# Which swaps help a nanobody on holo-[acyl-carrier-protein] synthase?

The surface in question combines helices lined with arginines, a flexible loop rich in glycine, and a few exposed phenylalanines. It is therefore strongly positive, with greasy patches between the charges and an occasional acidic residue. The target is holo-[acyl-carrier-protein] synthase from Deltaproteobacteria bacterium ADurb.BinA179, an enzyme that attaches the phosphopantetheine arm to acyl carrier protein.

The binder is a nanobody whose three variable loops are CDR1, CDR2 and CDR3. Structures and outcomes alike are computed, not measured: every effect on binding was read from how a structure prediction model scored the interface.

Target sequence: MIIGVGIDIVDAGRISALLNKHGERFQQRVFTREEILYCRRMRDPSLHFSARFAAKEAAAKALGTGFSKGIRFIDIEVSHTGGTPKILFHNRARRIADDLGVSTAHVSISHEHLMAVAIVILEKIP

Starting nanobody: EVQLVESGGGLVQAGGSLRLSCVASGITDPNGYYAWYRQPPGNERDWVATIKKSITKYADSVKGRFTVSRDNAKNTLYLQMNSLEPEDTATYYCWDTTLNIWGQGTLVTVSS

In silico complex, binder last:
Amino acid sequence: MIIGVGIDIVDAGRISALLNKHGERFQQRVFTREEILYCRRMRDPSLHFSARFAAKEAAAKALGTGFSKGIRFIDIEVSHTGGTPKILFHNRARRIADDLGVSTAHVSISHEHLMAVAIVILEKIP
Amino acid sequence: EVQLVESGGGLVQAGGSLRLSCVASGITDPNGYYAWYRQPPGNERDWVATIKKSITKYADSVKGRFTVSRDNAKNTLYLQMNSLEPEDTATYYCWDTTLNIWGQGTLVTVSS
Repeated sequence: MIIGVGIDIVDAGRISALLNKHGERFQQRVFTREEILYCRRMRDPSLHFSARFAAKEAAAKALGTGFSKGIRFIDIEVSHTGGTPKILFHNRARRIADDLGVSTAHVSISHEHLMAVAIVILEKIP
Repeated sequence: EVQLVESGGGLVQAGGSLRLSCVASGITDPNGYYAWYRQPPGNERDWVATIKKSITKYADSVKGRFTVSRDNAKNTLYLQMNSLEPEDTATYYCWDTTLNIWGQGTLVTVSS
């Protein structure tokens, strides 16, 4: 049963500006260590940071909260284990996901030139 | 470096109003999430309100009494607090959610 859907589109230029203006503080405040390590290995790290930012926003929308109720960007992690992106919820976001009965979180990410888009679907298995 | 400074706290009688301000120094994200939290004496920090552009959300305890707004030209976040009650007594903090940066807080005391 689908219990939440979120979609978000991010201007990669906005994320590049934040990376340039705030450097490692922005990275460490918004992304997990594993996300930073993954993105920094890529040919265009800024594009991959933008994709993760879009996925975090989409996931927060799918939870129905956005970044309210104490949820931080770092509490939603995009994992790339096994070659496909996956959503991991931590801390307050995990508690909210558990309260909603989320059993599976699906994410799909696409990006082109200056934009990244992500969709997140939350499922509850009966 | 972005710094957030709250002001406008003070002593007010129940039923009264206050307007809190949070001024950001440095370059901020106009599309970012900004929030107000409060910490009652001896308690943990509680979420009050969040704003992103024109979209706002409120804790149930303040809905209809408090209004969050932002003036991008002044780089300032506001919290208008009406119909104040003693339970609203707390240190109020502003928060840049994207950068995870907190202000130092402003004390609001509501007397009966």

Residues are numbered sequentially along each chain. On the target, the helices contribute Arg14, Leu18, Lys21, His22, Arg25, Phe26, Arg29, Val30, Phe53, Glu57 and Phe73, and the loop runs from Gly64 to Arg72. The starting nanobody had no reliable modelled placement, so its own contacts could not be read. Each design below was built on the working design, meaning the best one at that point.

## 1. Thr50Lys

This design made one swap in CDR2, Thr50Lys, and was less likely to bind, by the model. Thr50 stayed. The swap replaced a small polar side chain with a long, positively charged one. Neither version was placed confidently, so no contact explains the result, though extra positive charge may suit an arginine-rich surface poorly.

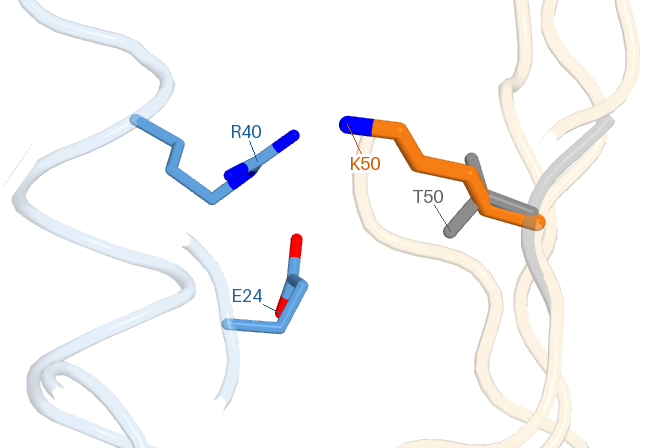
Close-up of Thr50Lys with the old binder laid onto the new pose: old side chain gray, new one orange, and the target's Glu24 and Arg40 blue. Here and below, any dashes link polar atoms that lie close in one sampled model; the description keeps to bonds found in a majority of the models.

## 2. Tyr33Asn, Thr98Ser and Ile101Leu

One swap fell in CDR1 (Tyr33Asn) and two in CDR3 (Thr98Ser, Ile101Leu). Together they were predicted to weaken binding, and the working design was kept. Tyr33Asn removed an aromatic ring, Thr98Ser trimmed a methyl group, and Ile101Leu only changed the shape of a greasy side chain. With no dependable pose on either side, the loss can't be assigned to any of them.

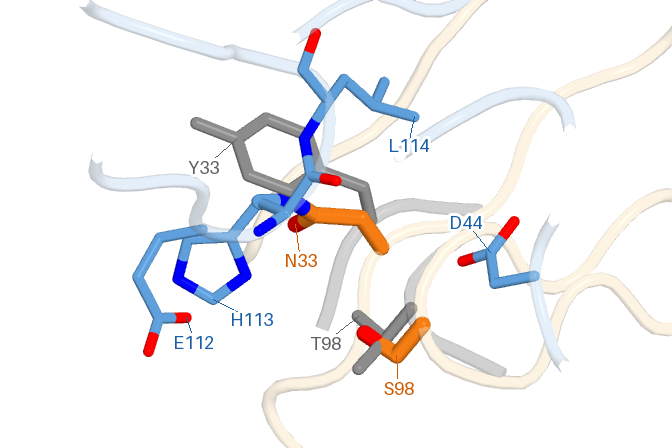
Close-up of Thr98Ser and Tyr33Asn, with the old binder laid onto the new pose and the target's Asp44, Glu112, His113 and Leu114 drawn.

## 3. Thr50Leu, Leu99Tyr and Asn100Ser

Here CDR2 took Thr50Leu while CDR3 took Leu99Tyr and Asn100Ser. The result was inferior by the score, so none of the three was carried forward. Position 50 became greasy, position 99 gained a ring with a hydroxyl, and position 100 lost its amide. The model gave no trustworthy contacts before or after, which leaves the cause open.

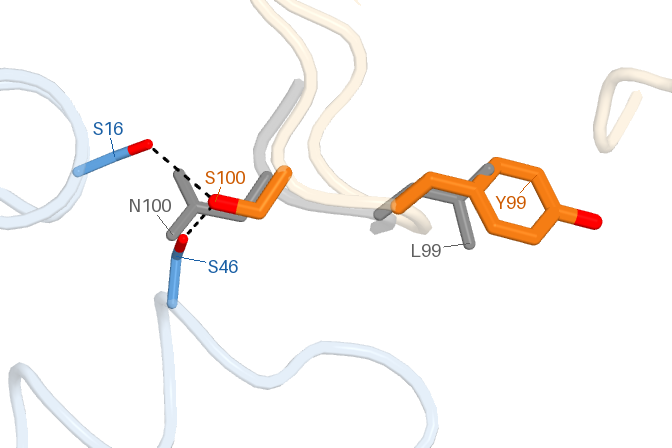
Close-up of Asn100Ser and Leu99Tyr, with the old binder laid onto the new pose and the target's Ser16 and Ser46 drawn.

## 4. Tyr33Asn, Thr50Arg and Asn100Val

This design touched all three loops: Tyr33Asn in CDR1, Thr50Arg in CDR2 and Asn100Val in CDR3. The combination was predicted to be harmful and was dropped. Arginine at 50 again put a positive charge where threonine had been, while valine at 100 gave up polarity. The contacts remained unresolved, so they can't show which change mattered.

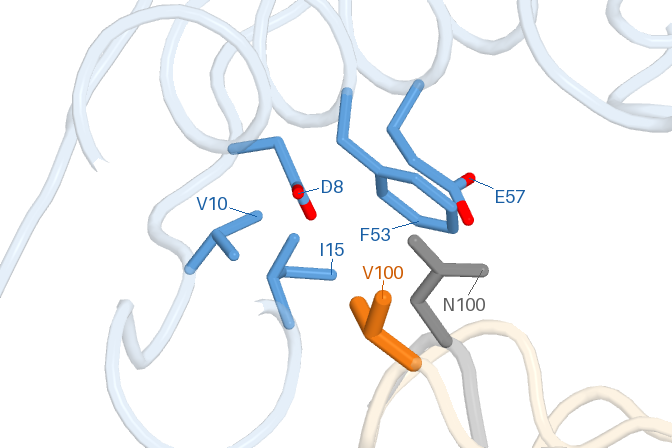
Close-up of Asn100Val, with the old binder laid onto the new pose and the target's Asp8, Val10, Ile15, Phe53 and Glu57 drawn.

## 5. Asn31Gly, Thr98Ile and Asn100Gln

Asn31Gly in CDR1 was combined with Thr98Ile and Asn100Gln in CDR3. By the model, this design was less likely to bind than the working design, which stayed unchanged. Glycine removed the side chain at 31 altogether, isoleucine made 98 bulkier and greasier, and glutamine lengthened 100 while keeping its amide. No confident interface was available to separate these effects.

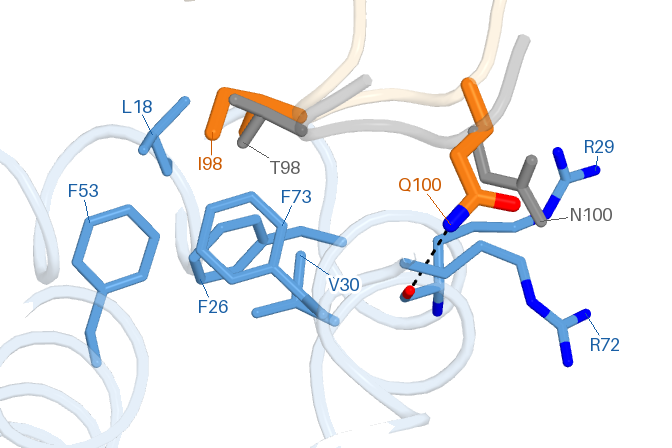
Close-up of Thr98Ile and Asn100Gln, with the target's Leu18, Phe26, Arg29, Val30, Phe53, Arg72 and Phe73 drawn.

## 6. Gly32Tyr

A single CDR1 swap, Gly32Tyr, was predicted to weaken binding, so Gly32 was retained. Glycine has no side chain and lets a loop bend freely, whereas tyrosine is large and more restrictive. That lost freedom, or the added bulk, may have been the problem. The uncertain poses can't confirm it.

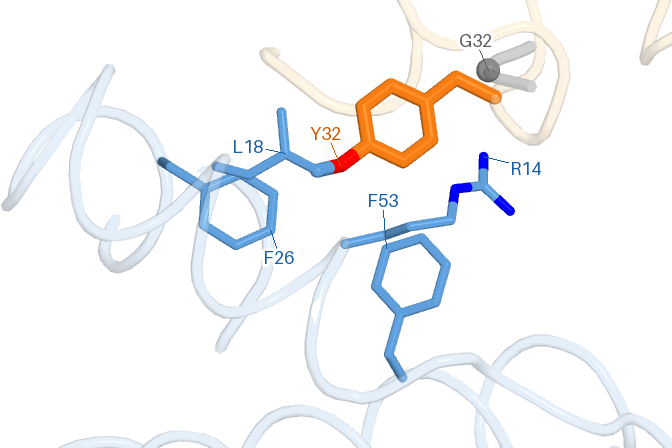
Close-up of Gly32Tyr, with the target's Arg14, Leu18, Phe26 and Phe53 drawn.

## 7. Ile27Leu, Lys52Arg and Thr98Tyr

One swap went into each loop: Ile27Leu in CDR1, Lys52Arg in CDR2 and Thr98Tyr in CDR3. The set scored as inferior, and the working design stood. The first two were conservative, preserving greasiness and positive charge respectively. Thr98Tyr was the largest change in size, but without a settled pose it can't be singled out as the culprit.

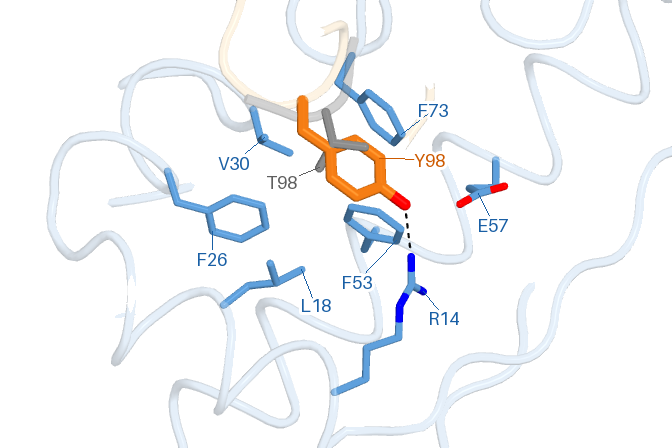
Close-up of Thr98Tyr, with the target's Arg14, Leu18, Phe26, Val30, Phe53, Glu57 and Phe73 drawn.

## 8. Tyr33Glu, Thr50Ser and Leu99Ile

Tyr33Glu in CDR1, Thr50Ser in CDR2 and Leu99Ile in CDR3 were made together. The model expected weaker binding, and all three were discarded. Glutamate brought a negative charge, which could in principle attract arginines, but it also cost the tyrosine ring. The other two swaps were subtle. No reliable contact shows how these changes balanced out.

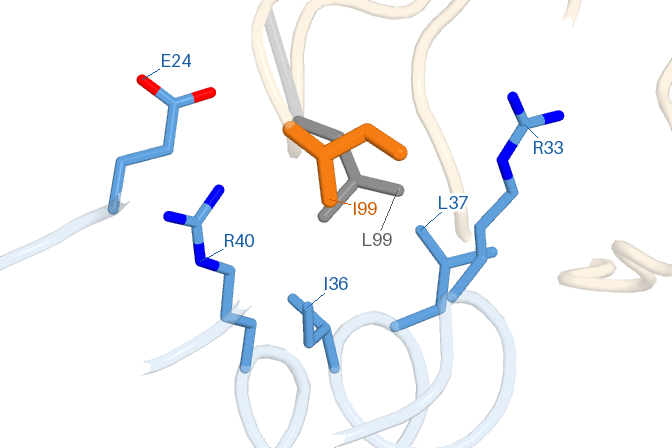
Close-up of Leu99Ile, with the old binder laid onto the new pose and the target's Glu24, Arg33, Ile36, Leu37 and Arg40 drawn.

## 9. Asp29Ser, Thr50Lys and Leu99Phe

This design joined Asp29Ser in CDR1 with Thr50Lys in CDR2 and Leu99Phe in CDR3. It was predicted to be a harmful combination, and the working design didn't change. The first two swaps both made the binder more positive, a plausible handicap against so many arginines. The interface itself stayed unresolved.

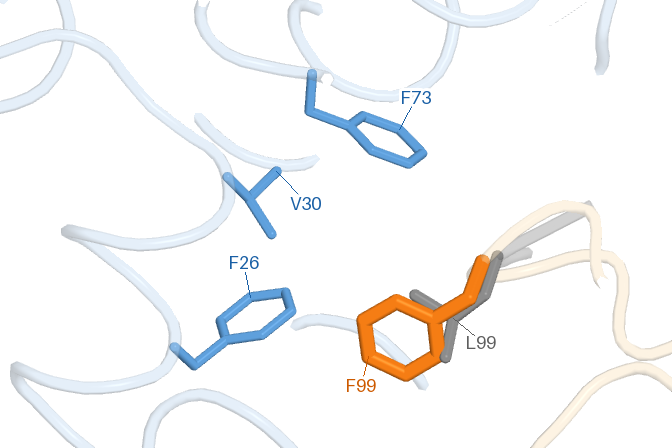
Close-up of Leu99Phe, with the old binder laid onto the new pose and the target's Phe26, Val30 and Phe73 drawn.

## 10. Asp29Tyr, Leu99Phe and Ile101Leu

Asp29Tyr changed CDR1, while Leu99Phe and Ile101Leu changed CDR3. The design ranked below the working one, so binding was again modelled as less likely and the swaps were abandoned. Asp29Tyr traded a negative charge for an aromatic ring, and losing that charge may have hurt. The model offered no firm contacts to test the idea.

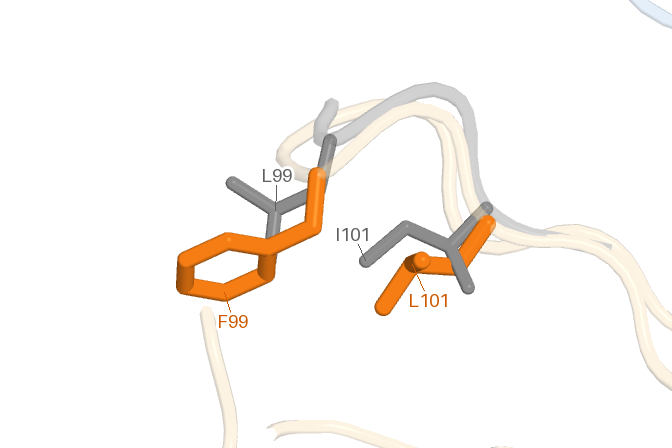
Close-up of Leu99Phe and Ile101Leu, with the old binder laid onto the new pose and no target residue close enough to be drawn.

## 11. Asp29Arg, Thr97Met and Ile101Gln

CDR1 received Asp29Arg, and CDR3 received Thr97Met and Ile101Gln. This was inferior by the score and was not kept. Asp29Arg reversed the charge at 29, which could plausibly create repulsion with the target's arginines. Ile101Gln also made a greasy position polar. Since neither pose was dependable, their shares in the loss are unknown.

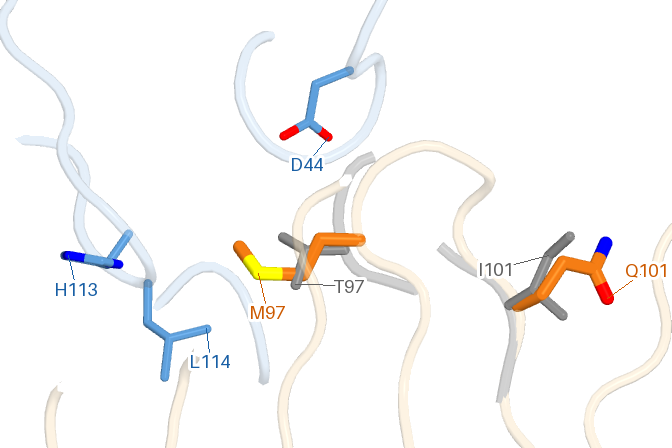
Close-up of Thr97Met and Ile101Gln, with the old binder laid onto the new pose and the target's Asp44, His113 and Leu114 drawn.

## 12. Asn31Gln

The lone swap Asn31Gln, in CDR1, was predicted to strengthen binding and became part of the working design. Asn31 had no trustworthy contacts, whereas Gln31 was modelled packing against the target's Arg14. Glutamine has the same amide as asparagine on a longer side chain, and the extra reach probably helped. Because this was the only change, the predicted gain belongs to it.

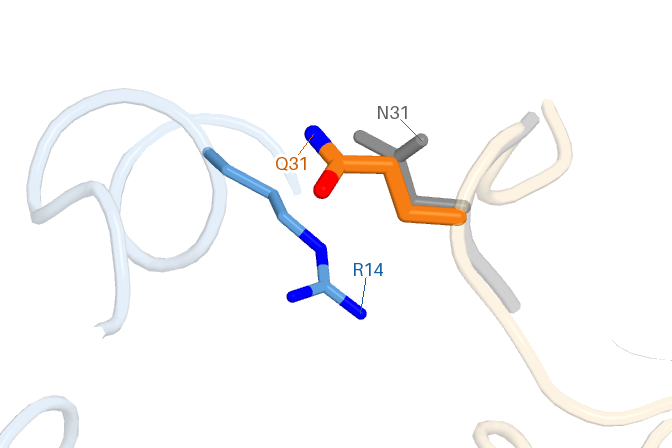
Close-up of Asn31Gln, with the target's Arg14 drawn.

## 13. Trp95Tyr, Leu99Trp and Ile101Phe

Three CDR3 swaps, Trp95Tyr, Leu99Trp and Ile101Phe, made the design less likely to bind, by the model. The working design, with Gln31, was retained. In it, Trp95 packed on the target's Arg72, Leu99 nestled against His22 and Phe26, and Ile101 had only marginal contact with Arg25 and Arg29. After the swaps, none of these contacts could be placed confidently. Resizing three neighboring side chains at once may have upset the loop's fit, but the individual effects can't be separated.

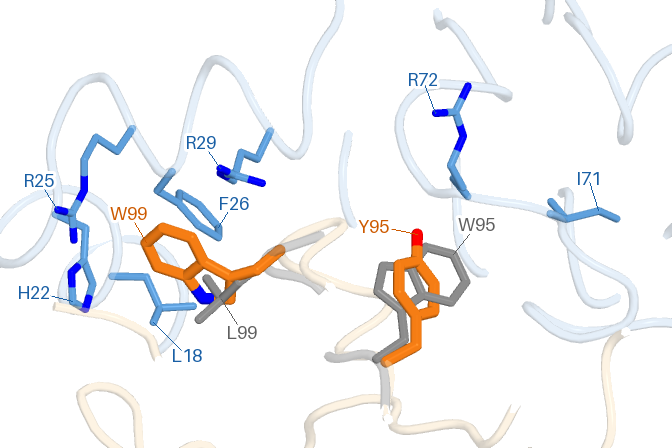
Close-up of Leu99Trp and Trp95Tyr, with the target's Leu18, His22, Arg25, Phe26, Arg29, Ile71 and Arg72 drawn.

## 14. Thr50Tyr

Thr50Tyr, alone in CDR2, was predicted to be severely harmful, and Thr50 was kept. The threonine had rested against the target's Ser68. With tyrosine there, no confident placement remained. A likely reason is size: the much larger ring may not have fitted alongside the residues then surrounding it.

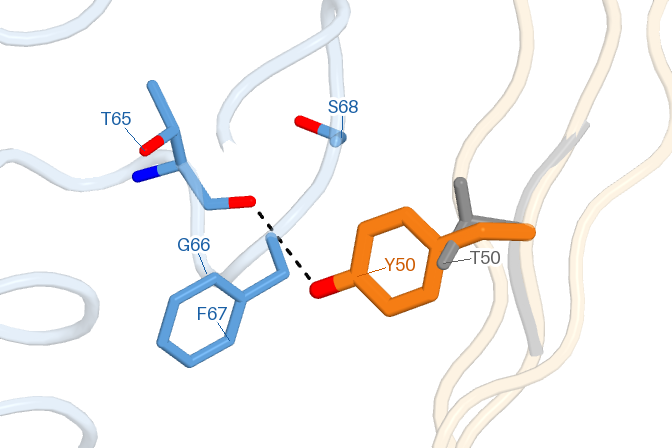
Close-up of Thr50Tyr, with the target's Thr65, Gly66, Phe67 and Ser68 drawn.

## 15. Lys57His, Thr97Ile and Asn100Asp

Lys57His in CDR2 joined Thr97Ile and Asn100Asp in CDR3. The modelled interaction got stronger, and all three swaps entered the working design.

Lys57 had hydrogen-bonded through its side chain to the backbone of the target's Gly64 and Thr65; His57 packed on Thr65 instead. Position 97 touched Phe67 and Phe73 both before and after, with isoleucine offering a greasier surface. Asn100 had made a backbone hydrogen bond to Arg29. Asp100 made one to Arg25, while its side chain packed on Arg29 and formed a salt bridge with it. Elsewhere, the binder's Tyr33 came to rest on the target's Glu57, and Leu99 gained a backbone hydrogen bond to Arg25. The new opposite-charge pairing is a reasonable explanation, though the gain can't be credited to Asn100Asp alone.

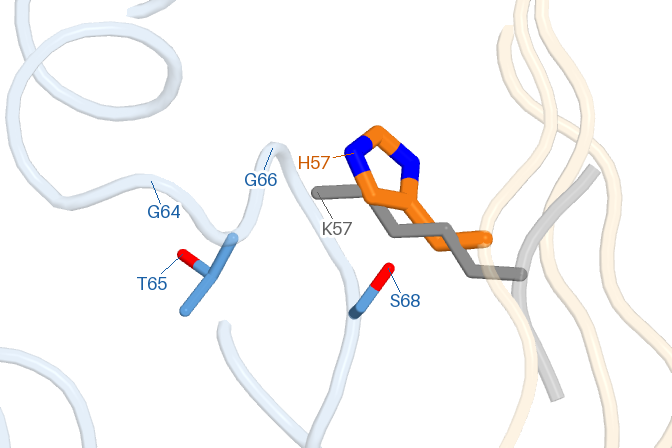
Close-up of Lys57His, with the target's Gly64, Thr65, Gly66 and Ser68 drawn.

## 16. Tyr33Gly, Thr50Tyr and Ile101Phe

This design combined Tyr33Gly in CDR1, Thr50Tyr in CDR2 and Ile101Phe in CDR3. It was far superior by the score, and all three swaps were carried forward.

Tyr33 had packed on the target's Glu57, Phe67 and Phe73, and Gly33 gave that up. Thr50 had packed on and hydrogen-bonded to Ser68; Tyr50 lost the hydrogen bond but spread across Gly66, Phe67 and Ser68. Position 101 stayed against Arg25, now with an aromatic ring. The binder's His57 gained a side-chain hydrogen bond to the backbone of Thr65. Gln31 lost a backbone hydrogen bond to Arg14, and Lys52 no longer sat near that like-charged arginine.

Removing the bulk at 33 may have made room for Tyr50, which had fared badly by itself in an earlier background. That remains an inference, since other residues had changed too.

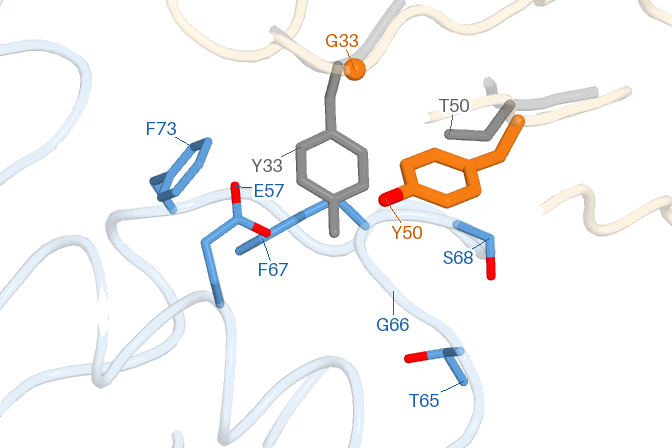
Close-up of Thr50Tyr and Tyr33Gly, with the target's Glu57, Thr65, Gly66, Phe67, Ser68 and Phe73 drawn.

## 17. Tyr50Phe, Leu99Tyr and Phe101Val

Tyr50Phe in CDR2 came with Leu99Tyr and Phe101Val in CDR3. The set was predicted to weaken binding greatly, so the working design kept its residues. There, Tyr50 covered Gly66, Phe67 and Ser68, Leu99 packed on His22 and Phe26 with a backbone hydrogen bond to Arg25, and Phe101 lay against Arg25. None of this was confidently retained. Tyr50Phe removed only a hydroxyl, while the CDR3 swaps altered size and polarity more. The contacts don't reveal which swap did the damage.

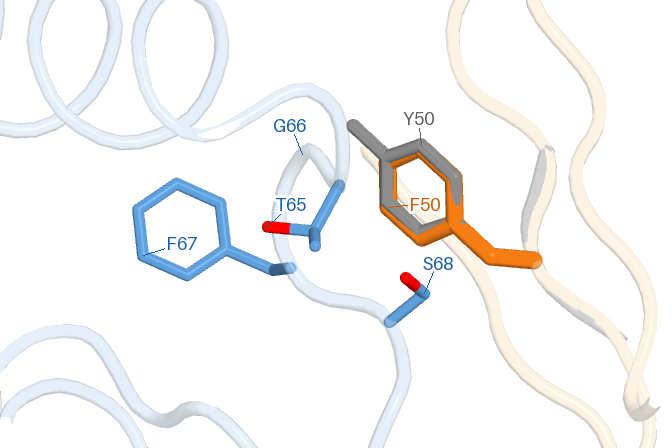
Close-up of Tyr50Phe, with the variant laid onto the earlier design's pose and the target's Thr65, Gly66, Phe67 and Ser68 drawn.

## 18. Ile27Leu, Asp29Gly and Asp100His

Two CDR1 swaps, Ile27Leu and Asp29Gly, were paired with Asp100His in CDR3. By the model, this design was much less likely to bind, and it was rejected.

Ile27 had packed on the target's Lys21 and made a backbone hydrogen bond to His22; Leu27 held neither steadily. Asp29 had formed a salt bridge with Arg14 and packed on Leu18, and Gly29 lost both. His100 kept the backbone hydrogen bond to Arg25 and the packing on Arg29, but not the salt bridge. Contacts from Trp95 to Arg72 and from Thr98 to Phe53 also disappeared. Losing two negative charges opposite arginines probably contributed, though the three swaps were never separated.

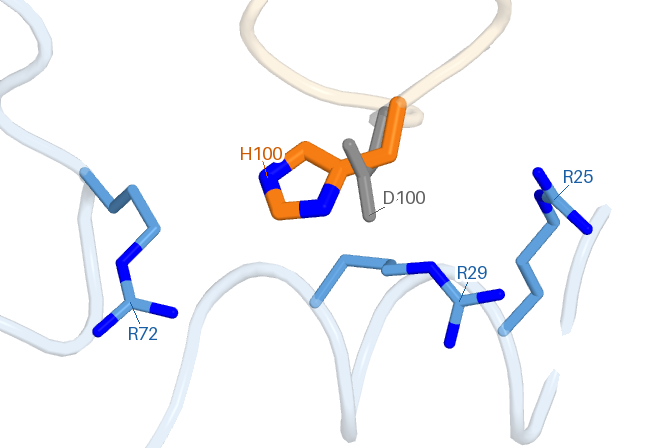
Close-up of Asp100His, with the target's Arg25, Arg29 and Arg72 drawn.

## The final design

The best design overall was the one from design 16, predicted to be far superior to the start and modelled with a confident interface. It carries Asn31Gln, Tyr33Gly, Thr50Tyr, Lys57His, Thr97Ile, Asn100Asp and Ile101Phe.

Final nanobody: EVQLVESGGGLVQAGGSLRLSCVASGITDPQGGYAWYRQPPGNERDWVAYIKKSITHYADSVKGRFTVSRDNAKNTLYLQMNSLEPEDTATYYCWDITLDFWGQGTLVTVSS

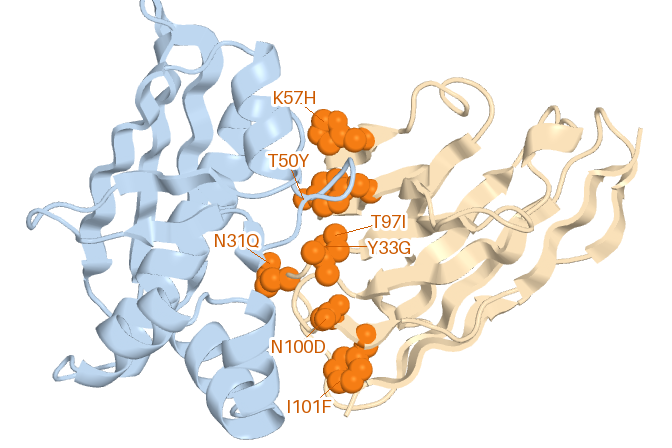
The whole final complex, with the target pale blue, the binder pale orange, and the side chains that differ from the start shown as orange spheres.

## What this target wants from a binder

The predictions favor negative charge opposite the arginines. Asp29 paired with Arg14 and Asp100 with Arg29. Every replacement of Asp29 scored worse, as did serine, valine or glutamine in place of Asn100, but always alongside other swaps. Gln31, which packs on Arg14, has the clearest support because it was tested alone.

At the glycine-rich loop, the predictions favor a broad aromatic at 50, but only in the right setting: Tyr50 failed alone and succeeded alongside Gly33 and Phe101. His57 suits the neighboring Thr65, and the framework's Trp47 covers Ser68 and Lys69. Positive charge is useful where an acid waits, as with Lys52 and the target's Glu57.

In CDR3, greasy and aromatic side chains carry much of the modelled contact: Ile97 on Phe67 and Phe73, Leu99 on His22 and Phe26, Trp95 on Arg72 and Phe101 on Arg25. Thr98 fits between Phe26 and Phe53. All the replacements tried at 95, 98 and 99 lost, though never in isolation. Phe101 itself appeared in both a losing and a winning set, so its value depends on its surroundings.

What the predictions advise against is giving up the acids at 29 and 100, adding bulk at Gly32, or placing lysine at 50 in the starting background. Resizing several CDR3 residues together also looks risky.